# Residue replacements in a helical minibinder against archaeal eL30

The target is large ribosomal subunit protein eL30 from Archaea.

Target sequence: MNREDIRKELKKILNTGKVYYGVKQARKAIDRGEAKLIIVADNCPEKEEVQNWNIPKIMFDGDGIELGALCGKPFNVSVLTIVDEGEGRLLRMVK

Starting binder sequence, 90 residues: DERREELRDNLQFLRELLIAIDRQIKNIRRYARAKERMRRDLRRRGEGNREELDFVDDQIRFLRKTEREARRKRRRLRRKIRREARKLRR

Structure prediction before any mutation:
Amino acid sequence: MNREDIRKELKKILNTGKVYYGVKQARKAIDRGEAKLIIVADNCPEKEEVQNWNIPKIMFDGDGIELGALCGKPFNVSVLTIVDEGEGRLLRMVK
Amino acid sequence: DERREELRDNLQFLRELLIAIDRQIKNIRRYARAKERMRRDLRRRGEGNREELDFVDDQIRFLRKTEREARRKRRRLRRKIRREARKLRR
């Protein structure tokens, strides 16, 4: 899976879809059945918990500062939860 | 060929990430300045309690640390972009 392809689709998702930031919000989205796909930074502190989630996952080749930057956030993003891809097509790249 | 296409994609990713990190640094600085103004206002009026001032101080320290990390990544990224760009010229 090419990093540039992931970035392009993520940009579409951020512009036209719905996402949540952080592990706490990811847990809530999973509990509500909203979570479609999880993107995980390579330095995520909660890796063991996240690995046990029964949700499709992309392990991002970059840390939380880099993932946060791509999301336009002034903070570290360890986990990004995709609820609605909008015009993005990331989920089928995982499957 | 496929190898050159992969190099072009990687270089494009790195360039877009650089733009994103530049923007991130500007946003962190803007947010930190807002917190510094809030701290000055609390001190000037004498209305903030110690817990509020400590919380704002912690936020400022965190933002400054995050800015330093982002600036280090930006420097490394600029160097990596130069290296990857050279590969395409070969």

All structures and binding outcomes below are computed predictions, with no measured affinities behind them.

## Serine in place of Thr66

Thr66, on the binder's second helix, made only slight contact with the target's Ile65 and Pro74. Computed serine in place of Thr66 vs. the running best, here the starting design: strongly negative for binding. The starting design was kept. Ser66 had no lasting target contact, and the binder's Lys73 no longer rested against the target's Asp63. Serine is smaller and less greasy than threonine, but so slight a contact hardly explains so large a predicted loss.

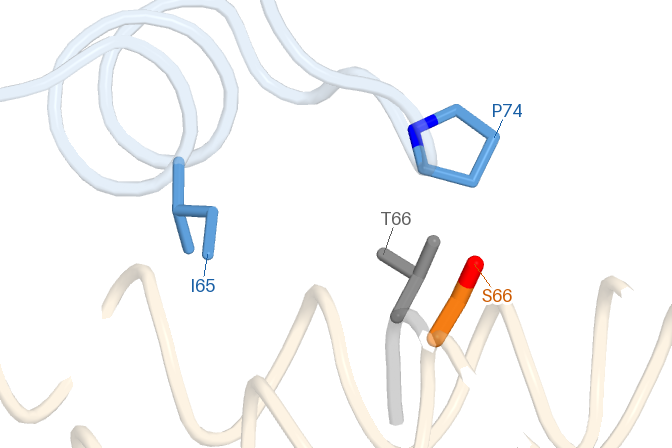
Serine in place of the binder's Thr66, with the old side chain in gray, the new one in orange, and the target's Ile65 and Pro74 in blue. In every panel, a dashed line is a polar contact in that particular model; a bond that most other predictions lack is treated as absent in the text.

## Tryptophan in place of Phe13, threonine in place of Ala20

Both residues sit on the first helix. Phe13 lay against the target's Arg3, Glu4, Arg7, Phe60 and Leu70, and its backbone hydrogen-bonded to Glu4. Ala20 nestled against the target's Ala69 and Leu70. The double variant, modelled in complex with the target, was seemingly a much weaker binder, and the running best stood. No reliable bound arrangement emerged. Both new side chains are larger, so crowding is a possible cause, but the pair does not show which replacement mattered.

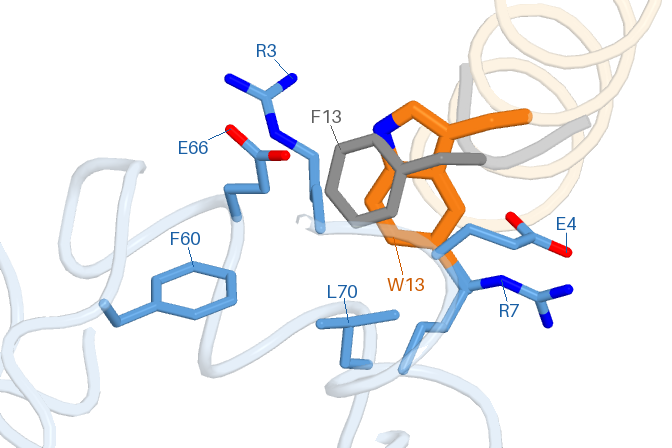
Tryptophan in place of the binder's Phe13, with the target's Arg3, Glu4, Arg7, Phe60, Glu66 and Leu70.

## Glutamate in place of Asn10, tyrosine in place of Lys73

Asn10, on the first helix, hydrogen-bonded to the target's Arg3. Lys73, on the second, formed a salt bridge with the target's Asp63 and also lay along Ile65. The variant carrying both replacements was predicted to lose a great deal of affinity for the target, and the running best was retained. The modelled complex was too uncertain to read new contacts from. Tyrosine cannot supply lysine's positive charge opposite Asp63, which may have contributed; the share due to Glu10 is unknown.

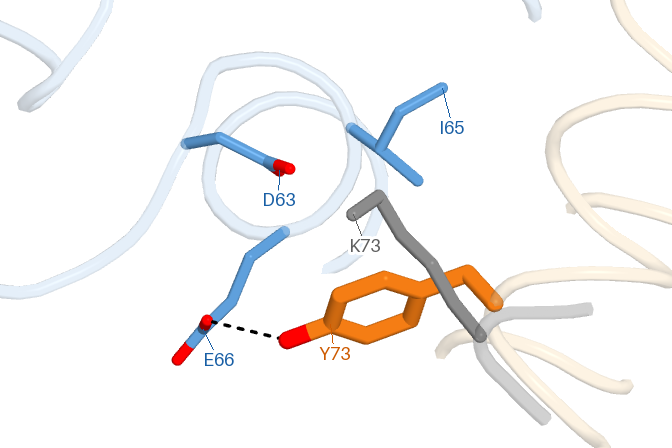
Tyrosine in place of the binder's Lys73, with the target's Asp63, Ile65 and Glu66.

## Serine in place of Asp9

Asp9, on the first helix, hydrogen-bonded to the target's Asn2 and rested against it, while its negative charge lay near that of the target's Asp5. In this binder, serine in place of Asp9 was predicted not to alter binding appreciably. It was not carried forward. Ser9 kept the hydrogen bond to Asn2. Losing some contact may have been balanced by removing the repulsion from Asp5.

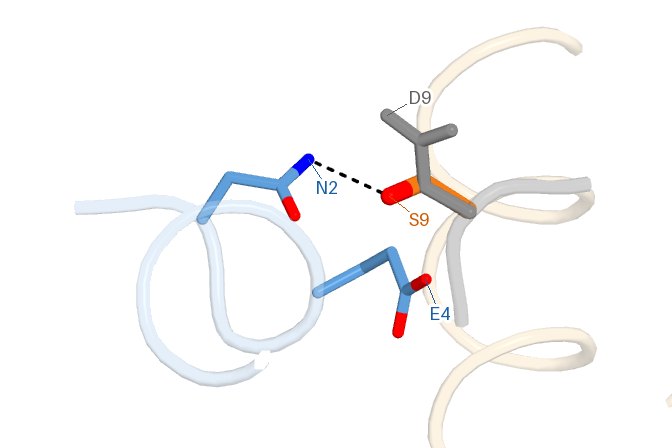
Serine in place of the binder's Asp9, with the target's Asn2 and Glu4.

## Arginine in place of Asn10, aspartate in place of Glu16

Asn10 again started with its hydrogen bond to the target's Arg3. Glu16, further along the first helix, lay against the target's Arg7. Together, the two replacements were predicted to be highly unfavorable for binding, so neither was kept. The model gave no trustworthy pose. Arg10 would bring positive charge towards Arg3, a plausible source of repulsion, but this step alone cannot separate that from the shortened acid at position 16.

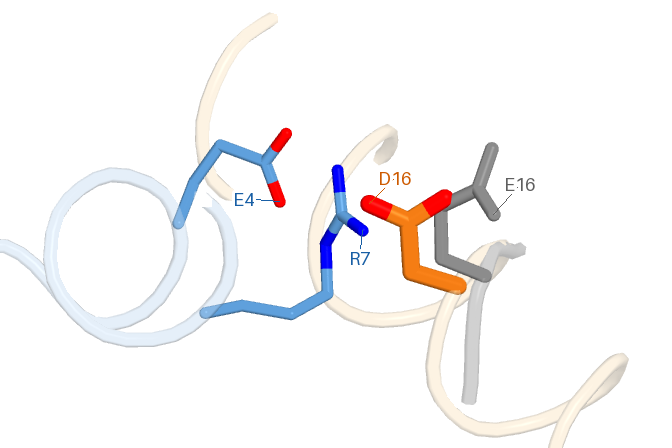
Aspartate in place of the binder's Glu16, laid onto the earlier design's pose, with the target's Glu4 and Arg7.

## Glutamine in place of Lys73

This step changed Lys73 alone, with its salt bridge to the target's Asp63 and its contact with Ile65. Computed glutamine in place of Lys73 vs. the running best: strongly negative for binding. Lysine stayed in the running best. The bound pose was no longer dependable, so no new contacts can be named. Glutamine is polar but uncharged, and the loss of positive charge facing Asp63 is the likely reason.

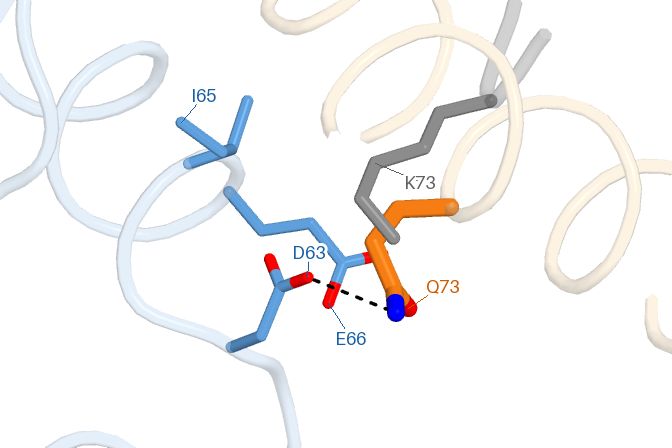
Glutamine in place of the binder's Lys73, with the target's Asp63, Ile65 and Glu66.

## Methionine in place of Leu63

Leu63, on the second helix, had no lasting contact with the target. The methionine variant, modelled in complex with the target, was seemingly a stronger binder, and it became the running best. Met63 did not reach the target either. The one recorded gain was elsewhere: the binder's Lys73 now also lay against the target's Glu66. That does not establish why the prediction improved; an indirect effect within the binder is possible.

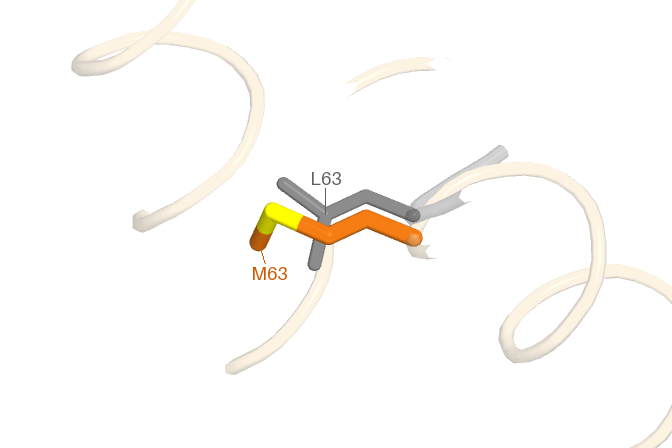
Methionine in place of the binder's Leu63, with no target residue close enough to be drawn.

## Valine in place of Leu17, leucine in place of Thr66

On the first helix, Leu17 filled a spot against the target's Glu66 and Leu70. Thr66, on the second, still grazed Ile65 and Pro74. The double variant was predicted to lose much of its affinity for the target, and the running best, with Met63, remained. Its pose could not be relied on. Valine is smaller than leucine and may have filled the site at position 17 less well, but the larger residue at 66 could equally have been responsible.

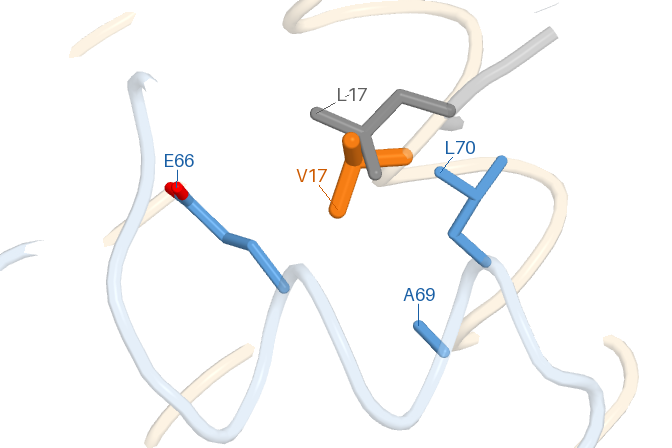
Valine in place of the binder's Leu17, with the target's Glu66, Ala69 and Leu70.

## Methionine in place of Gln59

Gln59, on the second helix, had no lasting target contact. In this binder, methionine in place of Gln59 was predicted to reduce binding, and it was dropped. Met59 made no lasting contact with the target either, so the interface offers no explanation. The replacement does exchange a polar side chain for a nonpolar one, but how that would matter here is unclear.

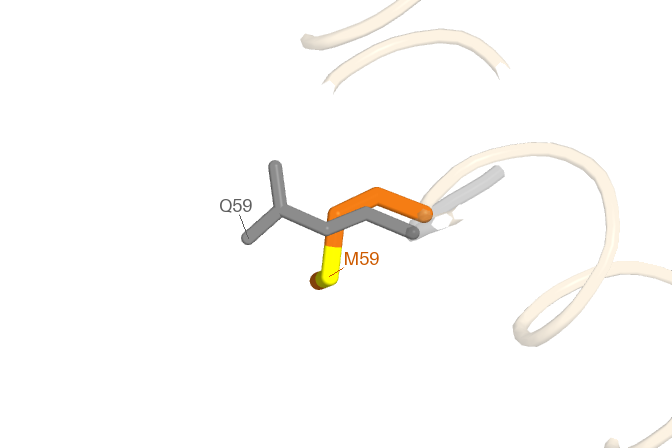
Methionine in place of the binder's Gln59, with no target residue close enough to be drawn.

## Alanine in place of Asp9

Asp9 was hydrogen-bonded to the target's Asn2, with the like-charged Asp5 nearby. Alanine in its place was predicted to be roughly neutral for binding, and aspartate stayed in the running best. Ala9 only skimmed the target's Asn2 and Glu4. As with serine, the lost hydrogen bond may have been offset by relief from the negative charge of Asp5.

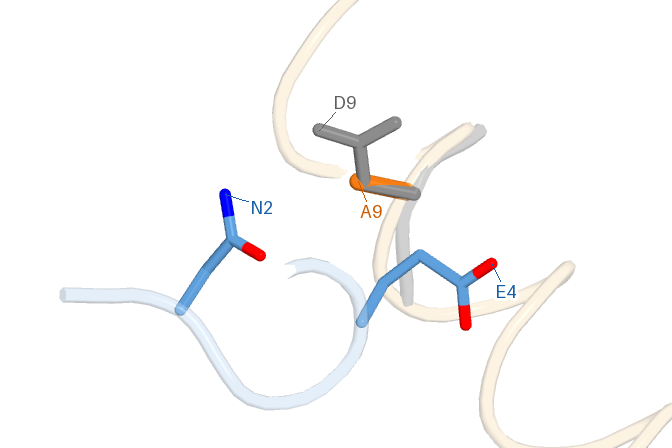
Alanine in place of the binder's Asp9, with the target's Asn2 and Glu4.

## Glutamate in place of Gln24

Gln24, on the first helix, used its side chain to hydrogen-bond to the backbone of the target's Ile65 and Lys73, and it lay against the target's Ala69. Computed glutamate in place of Gln24 vs. the running best: strongly negative for binding. Glutamine was kept. No firm pose was obtained. A negative charge probably suited this partly nonpolar site poorly, although the target's Lys73 is close by.

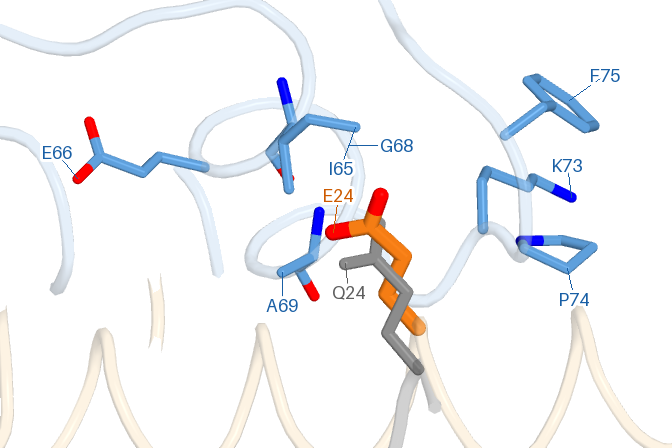
Glutamate in place of the binder's Gln24, laid onto the earlier design's pose, with the target's Ile65, Glu66, Gly68, Ala69, Lys73, Pro74 and Phe75.

## Methionine in place of Phe13, isoleucine in place of Ala20

Phe13 still covered the target's Arg3, Glu4, Arg7, Phe60 and Leu70, with its backbone bonded to Glu4, and Ala20 met Ala69 and Leu70. The double variant, modelled in complex with the target, was seemingly a far weaker binder, leaving the running best unchanged. Its placement on the target was unreliable. Methionine lacks an aromatic ring and isoleucine is bulkier than alanine; either difference could have hurt.

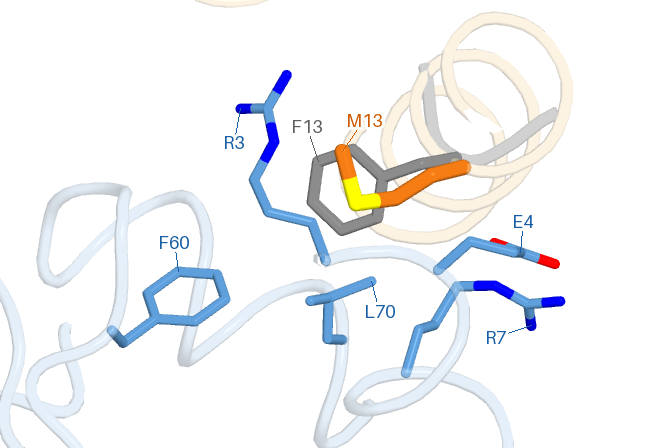
Methionine in place of the binder's Phe13, laid onto the earlier design's pose, with the target's Arg3, Glu4, Arg7, Phe60 and Leu70.

## Phenylalanine in place of Tyr31, glutamate in place of Lys73

Tyr31, on the first helix, lay against the target's Pro74. Lys73 paired with the target's Asp63 and touched Ile65 and Glu66. The double variant was predicted to lose affinity for the target by a wide margin, and it was not adopted. The pose was not credible enough to interpret. Reversing the charge at position 73 would set it against Asp63 and Glu66, a likely contributor, while the effect of Phe31 stayed hidden.

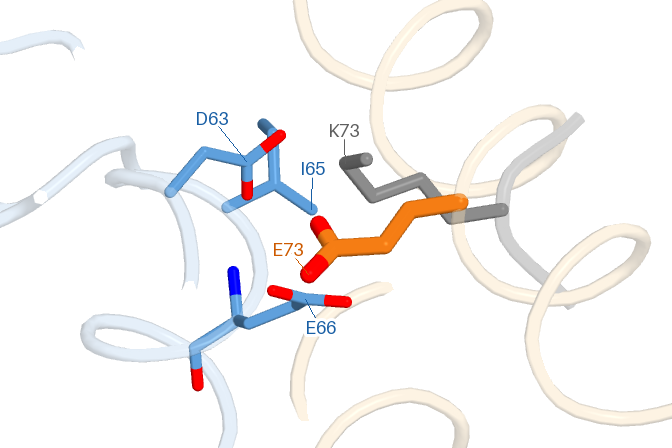
Glutamate in place of the binder's Lys73, laid onto the earlier design's pose, with the target's Asp63, Ile65 and Glu66.

## Aspartate in place of Glu16

Here Glu16, which lay against the target's Arg7, was changed alone. In this binder, aspartate in place of Glu16 was predicted to reduce binding greatly, and glutamate was retained. Asp16 still met Arg7 and formed a salt bridge with it, but its charge also came near the target's Glu4. That repulsion may have contributed, though the contacts do not fully account for so large a drop.

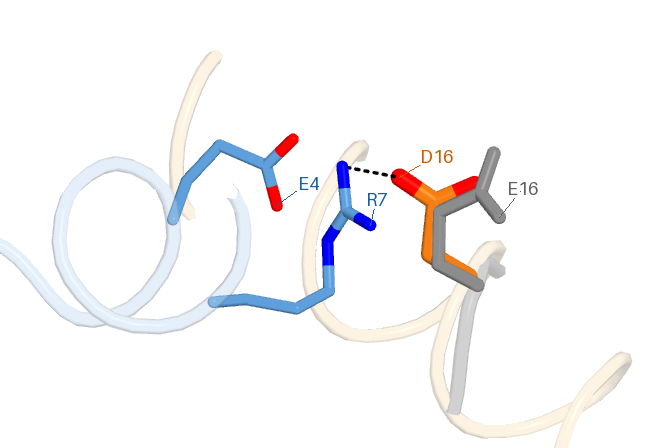
Aspartate in place of the binder's Glu16, with the target's Glu4 and Arg7.

## Methionine in place of Tyr31

Tyr31 was in contact with the target's Pro74. Methionine in its place was predicted to be about neutral for binding, and tyrosine stayed. Met31 kept the contact with Pro74, while the binder's Lys73 lost its contact with Glu66. Both side chains offer a sizeable nonpolar surface, which probably explains why the exchange was tolerated.

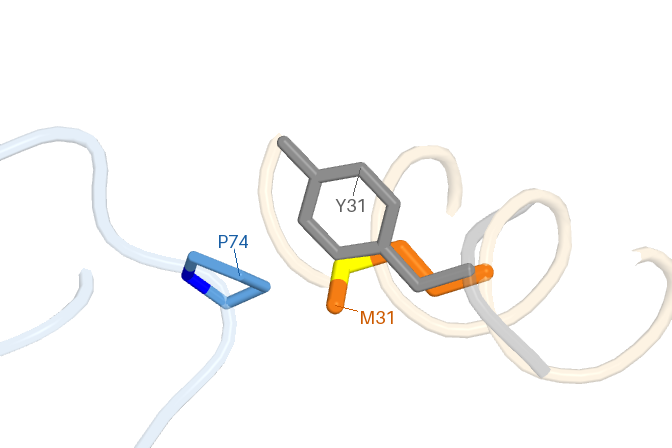
Methionine in place of the binder's Tyr31, with the target's Pro74.

## Methionine in place of Phe13

This step tested position 13 alone, where Phe13 touched the target's Arg3, Glu4, Arg7, Phe60 and Leu70. Computed methionine in place of Phe13 vs. the running best: strongly negative for binding. Phenylalanine was kept. Once more the model failed to settle on a bound pose. Methionine is nonpolar too, so the missing aromatic ring is the likelier reason.

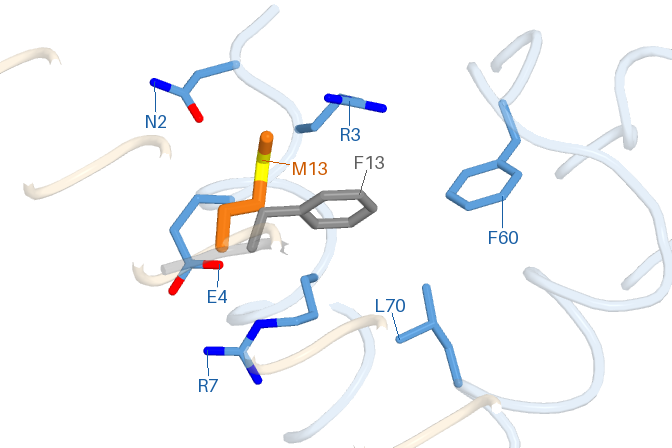
Methionine in place of the binder's Phe13, laid onto the earlier design's pose, with the target's Asn2, Arg3, Glu4, Arg7, Phe60 and Leu70.

## Aspartate in place of Asn10, methionine in place of Gln24

Asn10 hydrogen-bonded to the target's Arg3. Gln24 hydrogen-bonded to the backbone of the target's Ile65 and Lys73 and lay against Ala69. The double variant, modelled in complex with the target, was seemingly a stronger binder, and both replacements entered the running best. Asp10 had only a faint contact with Arg3, whereas Met24 spread over Ile65, Ala69, Pro74 and Phe75. That broader nonpolar contact may have outweighed the lost hydrogen bonds, but the two replacements were not tested apart.

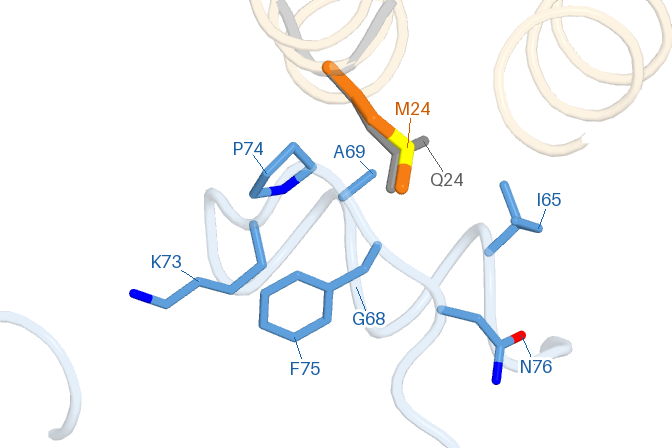
Methionine in place of the binder's Gln24, with the target's Ile65, Gly68, Ala69, Lys73, Pro74, Phe75 and Asn76.

## Leucine in place of Ile21, serine in place of Thr66

Ile21, on the first helix, brushed the target's Ala69, and Thr66 brushed Ile65 and Pro74. The double variant was predicted to lose affinity for the target, and the running best was unchanged. Leu21 lightly met Ile65 and Ala69, but Ser66 had no lasting contact and the binder's Lys73 again came away from Asp63. The result fits the earlier loss with Ser66 alone, without settling what Leu21 did.

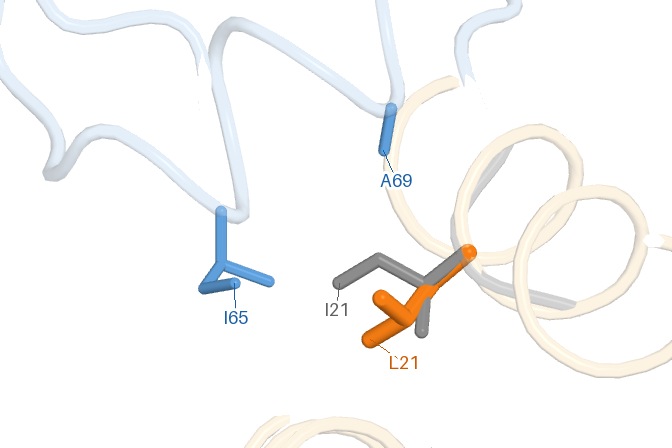
Leucine in place of the binder's Ile21, with the target's Ile65 and Ala69.

## Aspartate in place of Glu69, glutamate in place of Lys73

Both residues sit on the second helix. Glu69 lay against the target's Ile65 with its charge near Asp63; Lys73 formed its salt bridge with Asp63 and touched Ile65. In this binder, the paired replacements were predicted to reduce binding, and neither was kept. Asp69 and Glu73 both still met Ile65, but Glu73 now faced the like-charged Asp63 and Glu66. Repulsion there is the probable reason, though Asp69 was not tested alone.

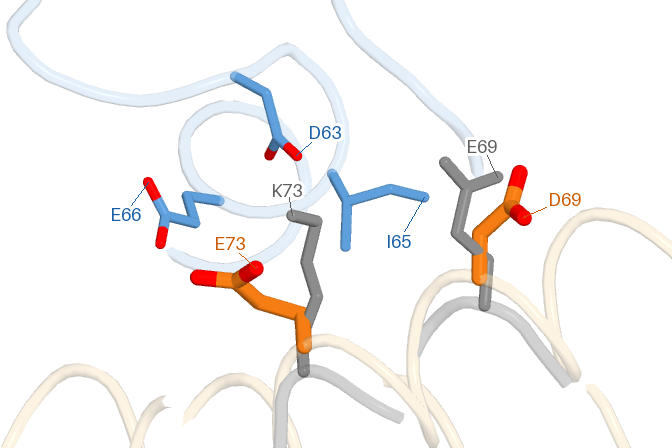
Glutamate in place of the binder's Lys73 and aspartate in place of its Glu69, with the target's Asp63, Ile65 and Glu66.

## The best design

The overall best design was the one carrying aspartate at 10, methionine at 24 and methionine at 63. It was predicted to bind far better than the starting design, with a confidently modelled interface.

Final binder sequence: DERREELRDDLQFLRELLIAIDRMIKNIRRYARAKERMRRDLRRRGEGNREELDFVDDQIRFMRKTEREARRKRRRLRRKIRREARKLRR

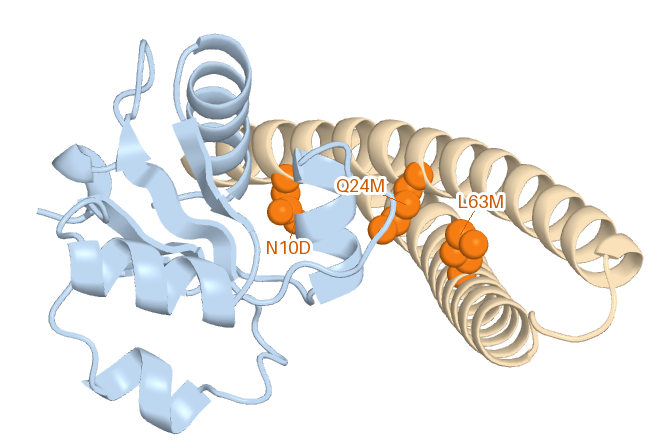
The whole final complex, with the target in pale blue, the binder in pale orange, and the side chains that differ from the start as orange spheres.

## What this target wants from a binder

The predictions favor a first helix that presents a mostly nonpolar face to the target. Phe13 is central, covering Arg3, Glu4, Arg7, Phe60 and Leu70; methionine alone was predicted to be much worse there, and tryptophan also failed, though alongside a change at Ala20. Leu17 and the small Ala20 continue this face over Leu70, but their replacements were tested only in pairs. Near Ile65, Ala69, Pro74 and Phe75, position 24 appears to suit methionine and not glutamate. Position 31 needs nonpolar surface against Pro74, which tyrosine or methionine can supply.

Charge matters at the edges. Lys73 should stay positive opposite Asp63: neutral glutamine alone was predicted to be much worse, and every variant with glutamate or tyrosine there also lost, always with a second replacement. Glu16 is favored over aspartate opposite Arg7. Position 9 is forgiving, and position 10 remains unresolved.

Two cautions complete the picture. Thr66 touches the target only lightly, yet serine there was predicted to be costly. Positions 59 and 63 make no lasting contact, yet replacements at both shifted the prediction, so residues away from the interface should not be assumed to be free to change.